# A minibinder interface with a *Plasmodium falciparum* transmembrane protein

The target is a transmembrane protein from *Plasmodium falciparum*, or possibly one domain of it.

Target sequence: MYCFVVNYVQMCKTIVLEILKYLIIIKVLNHITTQNQNKTIIQMKNYTYNKILYFYSFTYFVCYTNILYL

Starting minibinder sequence: MSKAEKIYKKQLEMFIENIEEQIEILKKIAKILKELIEDNKGNPEEVEEFKKILKEVERLIKEDKERVKELRKMLEQ

This is the structural model for those sequences.
């Protein structure tokens, strides 16, 4: 039981850090786009938005699976 | 190995893969920033802005590499 709580907190912290990193990446890509717009930058923005949505959904999955095993 | 421990280790493997993909994206952004700095040498204010952003991107790459090492160490426990 105690080990599961520690792992859960670590997983939640990791997910939050990844979301924050992708938000920084989006800010950088948006700034670069105003200066130079091309297909590669647009593709990286789309990928980054999809990753943010993925990790937001992944938070729910991690919480759900940890509840099931407690 | 318990079922819960197997799930935890699979989640760690998914994070490692994601962070390695993030490193590749950050490297591409760094390359684009270096090109923008070179292309805009006539505008010192823009060059300084791009250099600040490049420094932040390089810091993120370093942090991601250290995070992968930490997660791989956790997998081996």
């Amino acid at each position: 039981m105690y080990c599961f709580v520690v792992n859960y907190v670590q997983m939640c912290k990791t997910i939050v850090l990844e979301i924050l990193k992708y938000l920084i990446i989006i800010k950088v890509l948006n700034h670069i786009t105003t200066q130079n717009q091309n297909k590669t930058i647009i593709q990286m923005k789309n990928y980054t938005y999809n990753k943010i949505l993925y990790f937001y959904s992944f938070t729910y999955f991690v919480c759900y699976t940890n509840i099931l095993y407690l | 190995m318990s079922k819960a421990e197997k799930i935890y280790k699979k989640q760690l493997e998914m994070f490692i893969e994601n962070i390695e993909e993030q490193i590749e994206i950050l490297k591409k952004i760094a390359k684009i920033l270096k090109e923008l700095i070179e292309d805009n040498k006539g505008n010192p204010e823009e060059v300084e802005e791009f250099k600040k952003i490049l420094k932040e991107v390089e810091r993120l790459i370093k942090e991601d590499k250290e995070r992968v090492k930490e997660l791989r160490k956790m997998l081996e426990q």

All structures and outcomes described here come from computation, and none has been measured.

## The outer stretches of the first helix

The first variant combines I25F and L36N in the binder's first helix and is favored by the calculation. F25 keeps the isoleucine's contacts with target M44 and Y47 and also reaches target I25, whereas N36 largely gives up the leucine's packing against target I32 and N36. The larger ring plausibly fills its hydrophobic site better, although the two effects cannot be separated. Both mutations are carried forward.

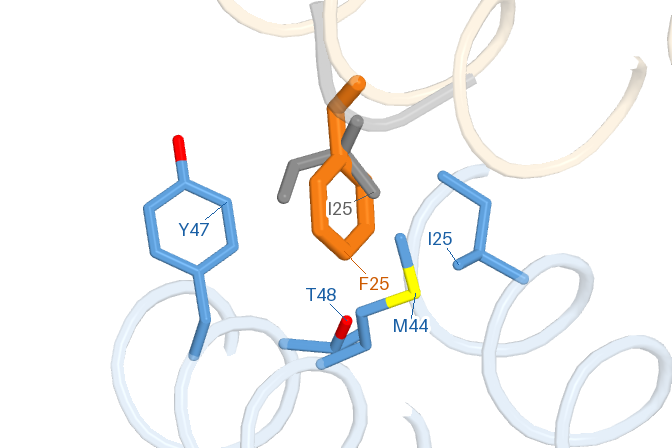
Binder mutation I25F, with the old side chain in gray, the new one in orange, and target I25, M44, Y47 and T48 in blue. Dashes in these pictures mark polar contacts in a single prediction; only those that persist from model to model count as bonds in the text.

Y8F, near the start of the same helix, is predicted to be harmful and is not kept. Either ring rests on target N7 and M11, while binder Q11 loses its contact with target M11. So small a rearrangement does not clearly explain the result.

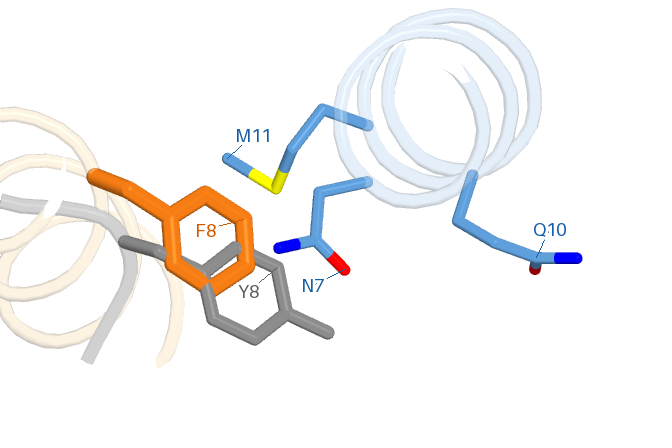
Binder mutation Y8F beside target N7, Q10 and M11.

Pairing I7M with Y8F gives a variant inferior by the score to the best design so far. Neither side chain at binder position 7 touches the target consistently, and position 8 keeps its partners, so the contacts offer no explanation.

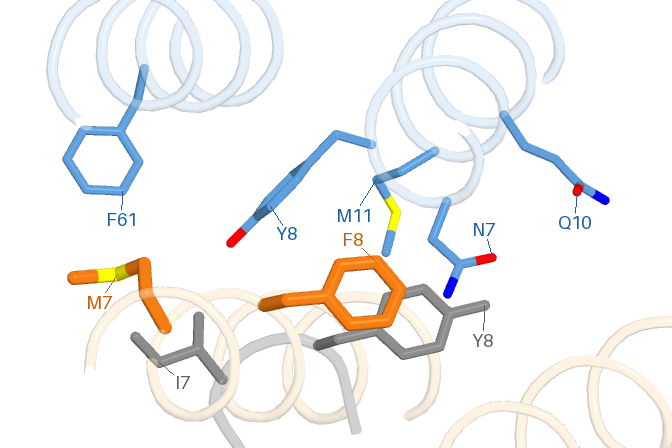
Binder mutations Y8F and I7M with target N7, Y8, Q10, M11 and F61.

With Y8N and I32Y, the design is far less likely to bind, by the model. Binder Y8 previously lay against target N7 and M11, and binder I32 against target I32 and M44. The new complex cannot be placed reliably, so losing a ring at one site and crowding the other are only possible causes.

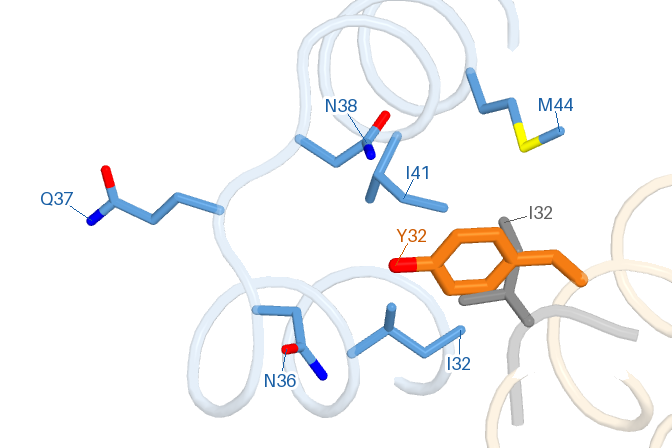
Binder mutation I32Y among target I32, Q37, I41 and M44.

F25W, together with E49Q in the second helix, is strongly disfavored by the calculation. Before the change, binder F25 sits against target I25, M44 and Y47, and binder E49 only grazes target H31. Tryptophan may be too bulky, but the modelled arrangement is too uncertain to implicate either mutation.

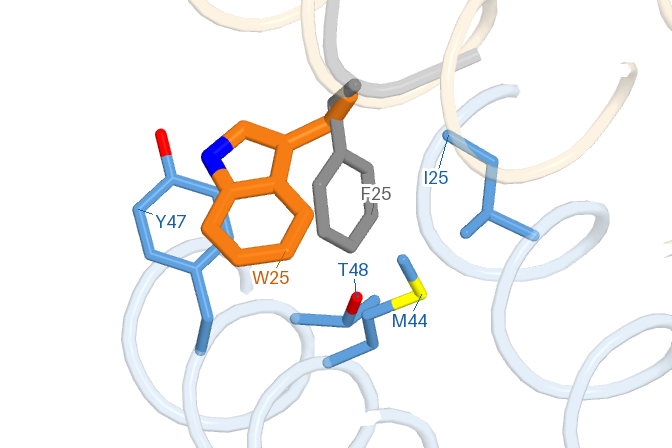
Binder mutation F25W with target I25, M44, Y47 and T48.

## The middle of the first helix

The combination of F15L and N18Q is predicted to be beneficial. L15 releases target M11 but stays against target T14, I15, F55 and F58. Q18 retains the hydrogen bond to target K51 and the contact with F55, loses a hydrogen bond to target Y22, and reaches Y54. Nearby, binder Q11 gains target V62 and a hydrogen bond to T65, and binder M14 meets target F61. A smaller hydrophobe beside a longer amide may let the helix settle along this aromatic surface. Both mutations enter the best design so far.

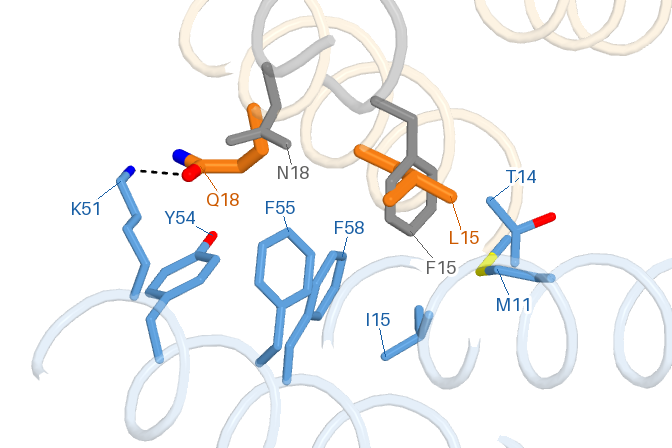
Binder mutations F15L and N18Q facing target T14, I15, K51, Y54, F55 and F58.

L15I with I32K is inferior by the score. Binder I15 regains target M11 but loses F55, and K32 exchanges target M44 for I41. Binder M14 also leaves target F61, though binder R67 gains a hydrogen bond to target T14. The cost could come from β-branching at position 15 or from placing a charge among hydrophobic residues.

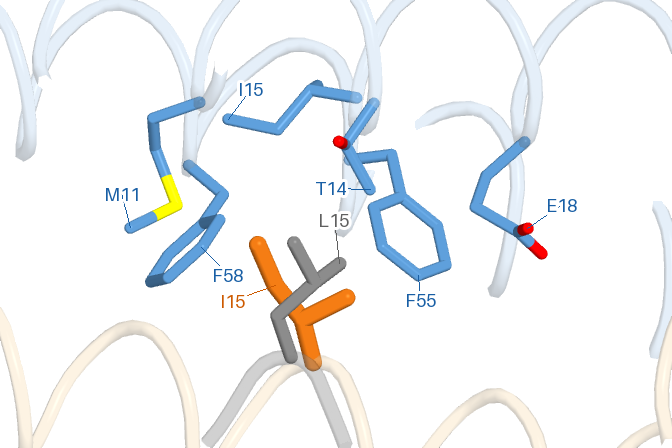
Binder mutation L15I surrounded by target M11, T14, I15, E18, F55 and F58.

Q22I, accompanied by V57L in the second helix, is predicted to be strongly deleterious. Binder Q22 donates a hydrogen bond to target E18 and lies along K21, Y22 and I25. Isoleucine cannot form that bond and instead touches target E18, Y22 and F55, while binder L15 loses F55. Position 57 forfeits only a marginal contact with target V28, but its share of the effect is unknown.

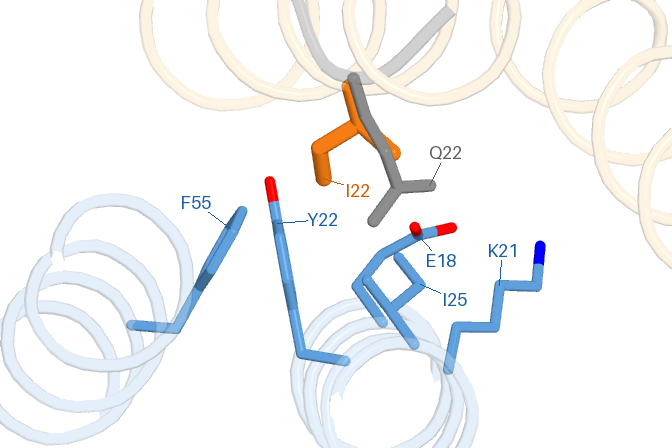
Binder mutation Q22I near target E18, K21, Y22, I25 and F55.

On its own, Q22F leaves the design less likely to bind, by the model. The ring preserves the packing against target K21, Y22 and I25 but offers E18 no hydrogen bond. Both replacements at this position therefore suggest that the target carboxylate needs a polar partner.

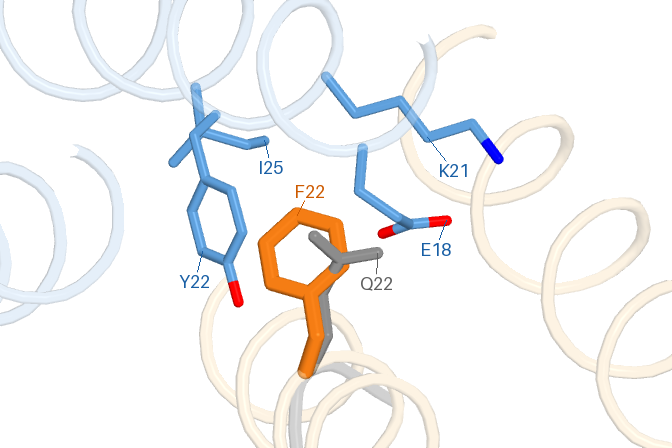
Binder mutation Q22F with target E18, K21, Y22 and I25.

Together, Q18M and F25L are predicted to be neutral, and neither is adopted. M18 trades the hydrogen bond to target K51 for contact with F58, while L25 keeps target M44 and Y47 and adds I25, which the phenylalanine no longer reaches in this background. The added nonpolar contact may offset the lost bond.

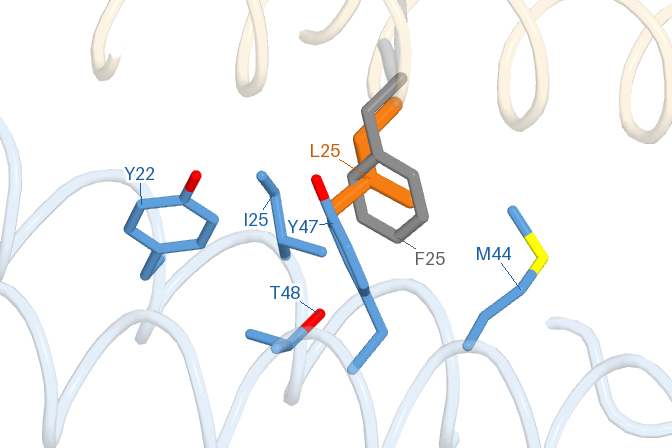
Binder mutation F25L beside target Y22, I25, M44, Y47 and T48.

The variant carrying L26Q and, in the second helix, R67K is far inferior by the score. Binder L26 rests on target I25, which Q26 only brushes, and binder Q22 loses its hold on that residue too. K67 touches target T14 as the arginine did. Uncovering target I25 is a plausible cause, though the lysine may contribute.

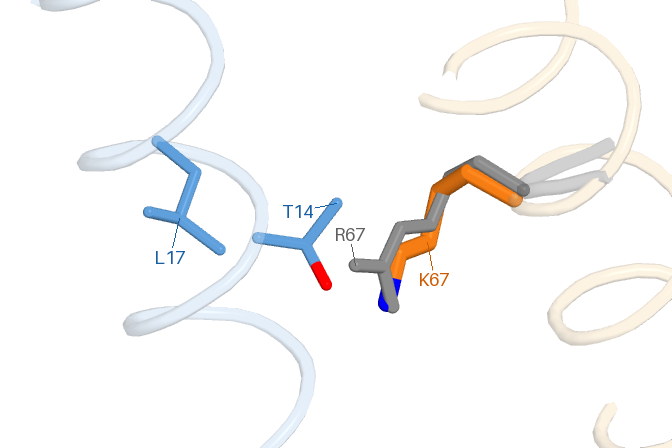
Binder mutation R67K next to target T14 and L17.

L26N alone is disfavored by the calculation. The asparagine still touches target I25, but binder Q22 leaves that residue and moves its hydrogen bond from target E18 to Y22. Since both variants with a polar position 26 disturb Q22, leucine may help to hold this neighbor in place.

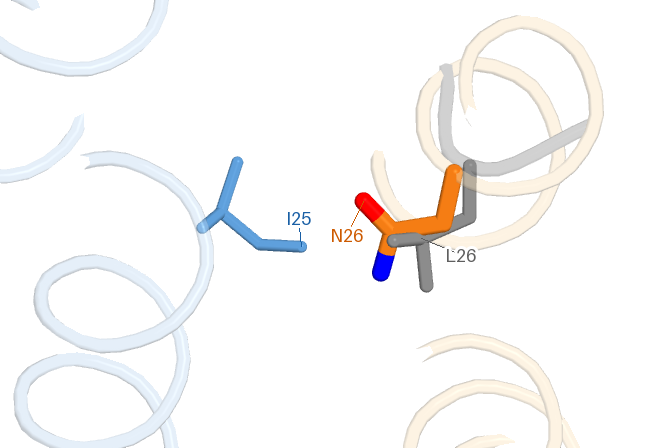
Binder mutation L26N opposite target I25.

## Position 8, the second helix and position 18

Y8F, now made in a design containing L15 and Q18, is predicted to be helpful and is carried forward. F8 stays on target N7 and M11 and exchanges target Y8 for F4. Binder M74 gains target N7 and binder I32 gains target I32, while binder K3 and I7 leave target Y69. The same mutation was unfavorable earlier, which suggests that the changes at positions 15 and 18 have altered how the ring sits.

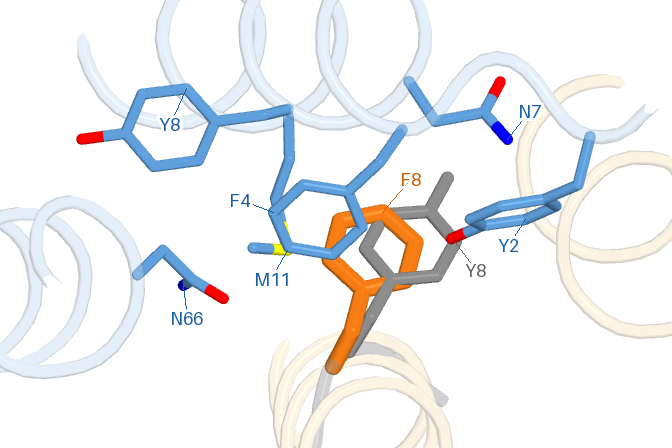
Binder mutation Y8F among target F4, N7, Y8 and M11.

In the second helix, E56M is about equal by the score and is not retained. Methionine lies against target I24, which the glutamate scarcely reached, and binder F50 gains target H31. These gains may be cancelled as binder V57 leaves target V28 and binder I32 and E35 leave target Q37.

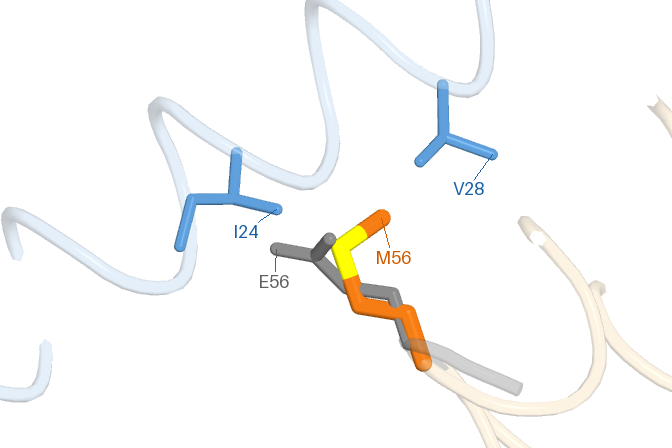
Binder mutation E56M with target I24 and V28.

Further along that helix, D64E with R67V is predicted to be deleterious. E64 keeps both the salt bridge to target K21 and the unfavorable proximity to target E18. The short V67 only skims target T14, on which the arginine rested, and binder I32 and E35 again lose target Q37. Reduced reach at position 67 may matter, but neither mutation is tested alone.

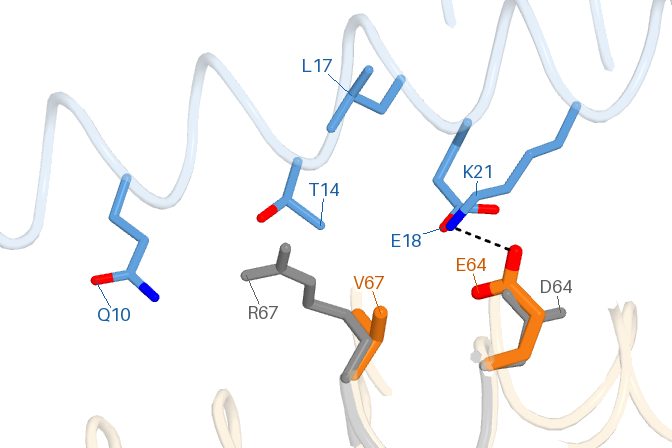
Binder mutations D64E and R67V facing target Q10, T14, L17, E18 and K21.

Back in the first helix, Q18M by itself makes binding less likely, by the model. Methionine again adds target F58 at the expense of the hydrogen bond to K51, while binder L15 loses target F55 and the contacts with target Q37 disappear. The amide thus appears preferable. In the earlier neutral pairing, F25L or the different background may have compensated for its loss.

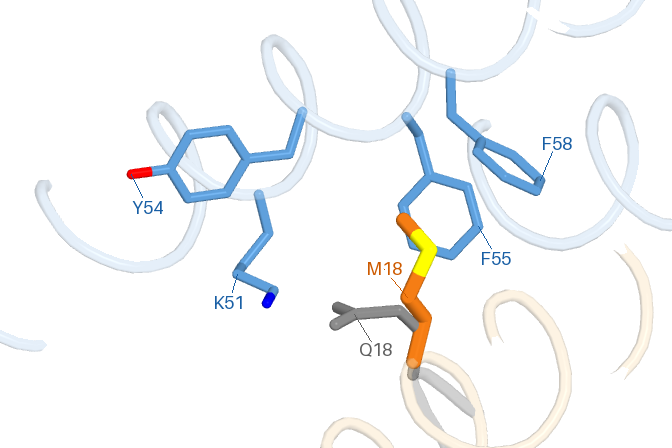
Binder mutation Q18M beside target K51, Y54, F55 and F58.

## The interface as a whole

The best design overall carries Y8F, F15L, N18Q, I25F and L36N. It is far superior to the starting design by the score, and its interface is predicted with confidence.

Final sequence: MSKAEKIFKKQLEMLIEQIEEQIEFLKKIAKILKENIEDNKGNPEEVEEFKKILKEVERLIKEDKERVKELRKMLEQ

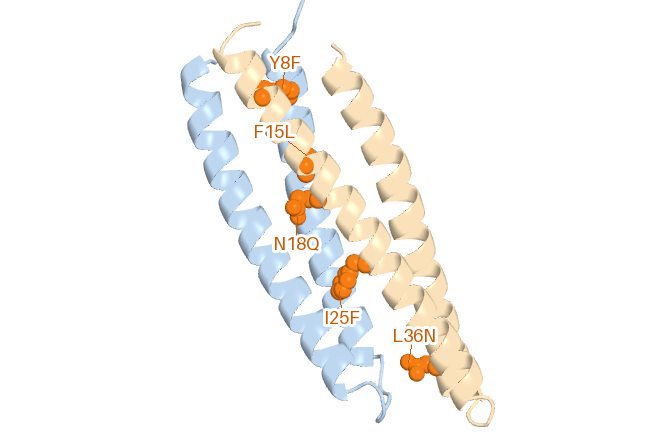
The final complex, with the target in pale blue, the binder in pale orange and the side chains that differ from the start as orange spheres.

The predictions favor an interface carried mainly by the binder's first helix, with hydrophobic side chains matched to each site. Leucine at position 15 meets target I15, F55 and F58, phenylalanine at 25 meets target M44 and Y47, and leucine at 26 covers target I25. Phenylalanine at 8, against target F4, N7 and M11, is favored only once L15 and Q18 are present.

Between these patches, the calculation prefers polar partners for the target's charges: glutamine at 18 for target K51 and glutamine at 22 for target E18. Salt bridges from binder E21 to target K51 and from binder D64 to target K21 accompany them in the model.

The predictions argue against hydrophobic replacements at 22, polar ones at 26 and methionine alone at 18. Asparagine at 8, isoleucine at 15, tryptophan at 25, tyrosine or lysine at 32, and replacements of R67 also warrant caution, although each appears only alongside another mutation.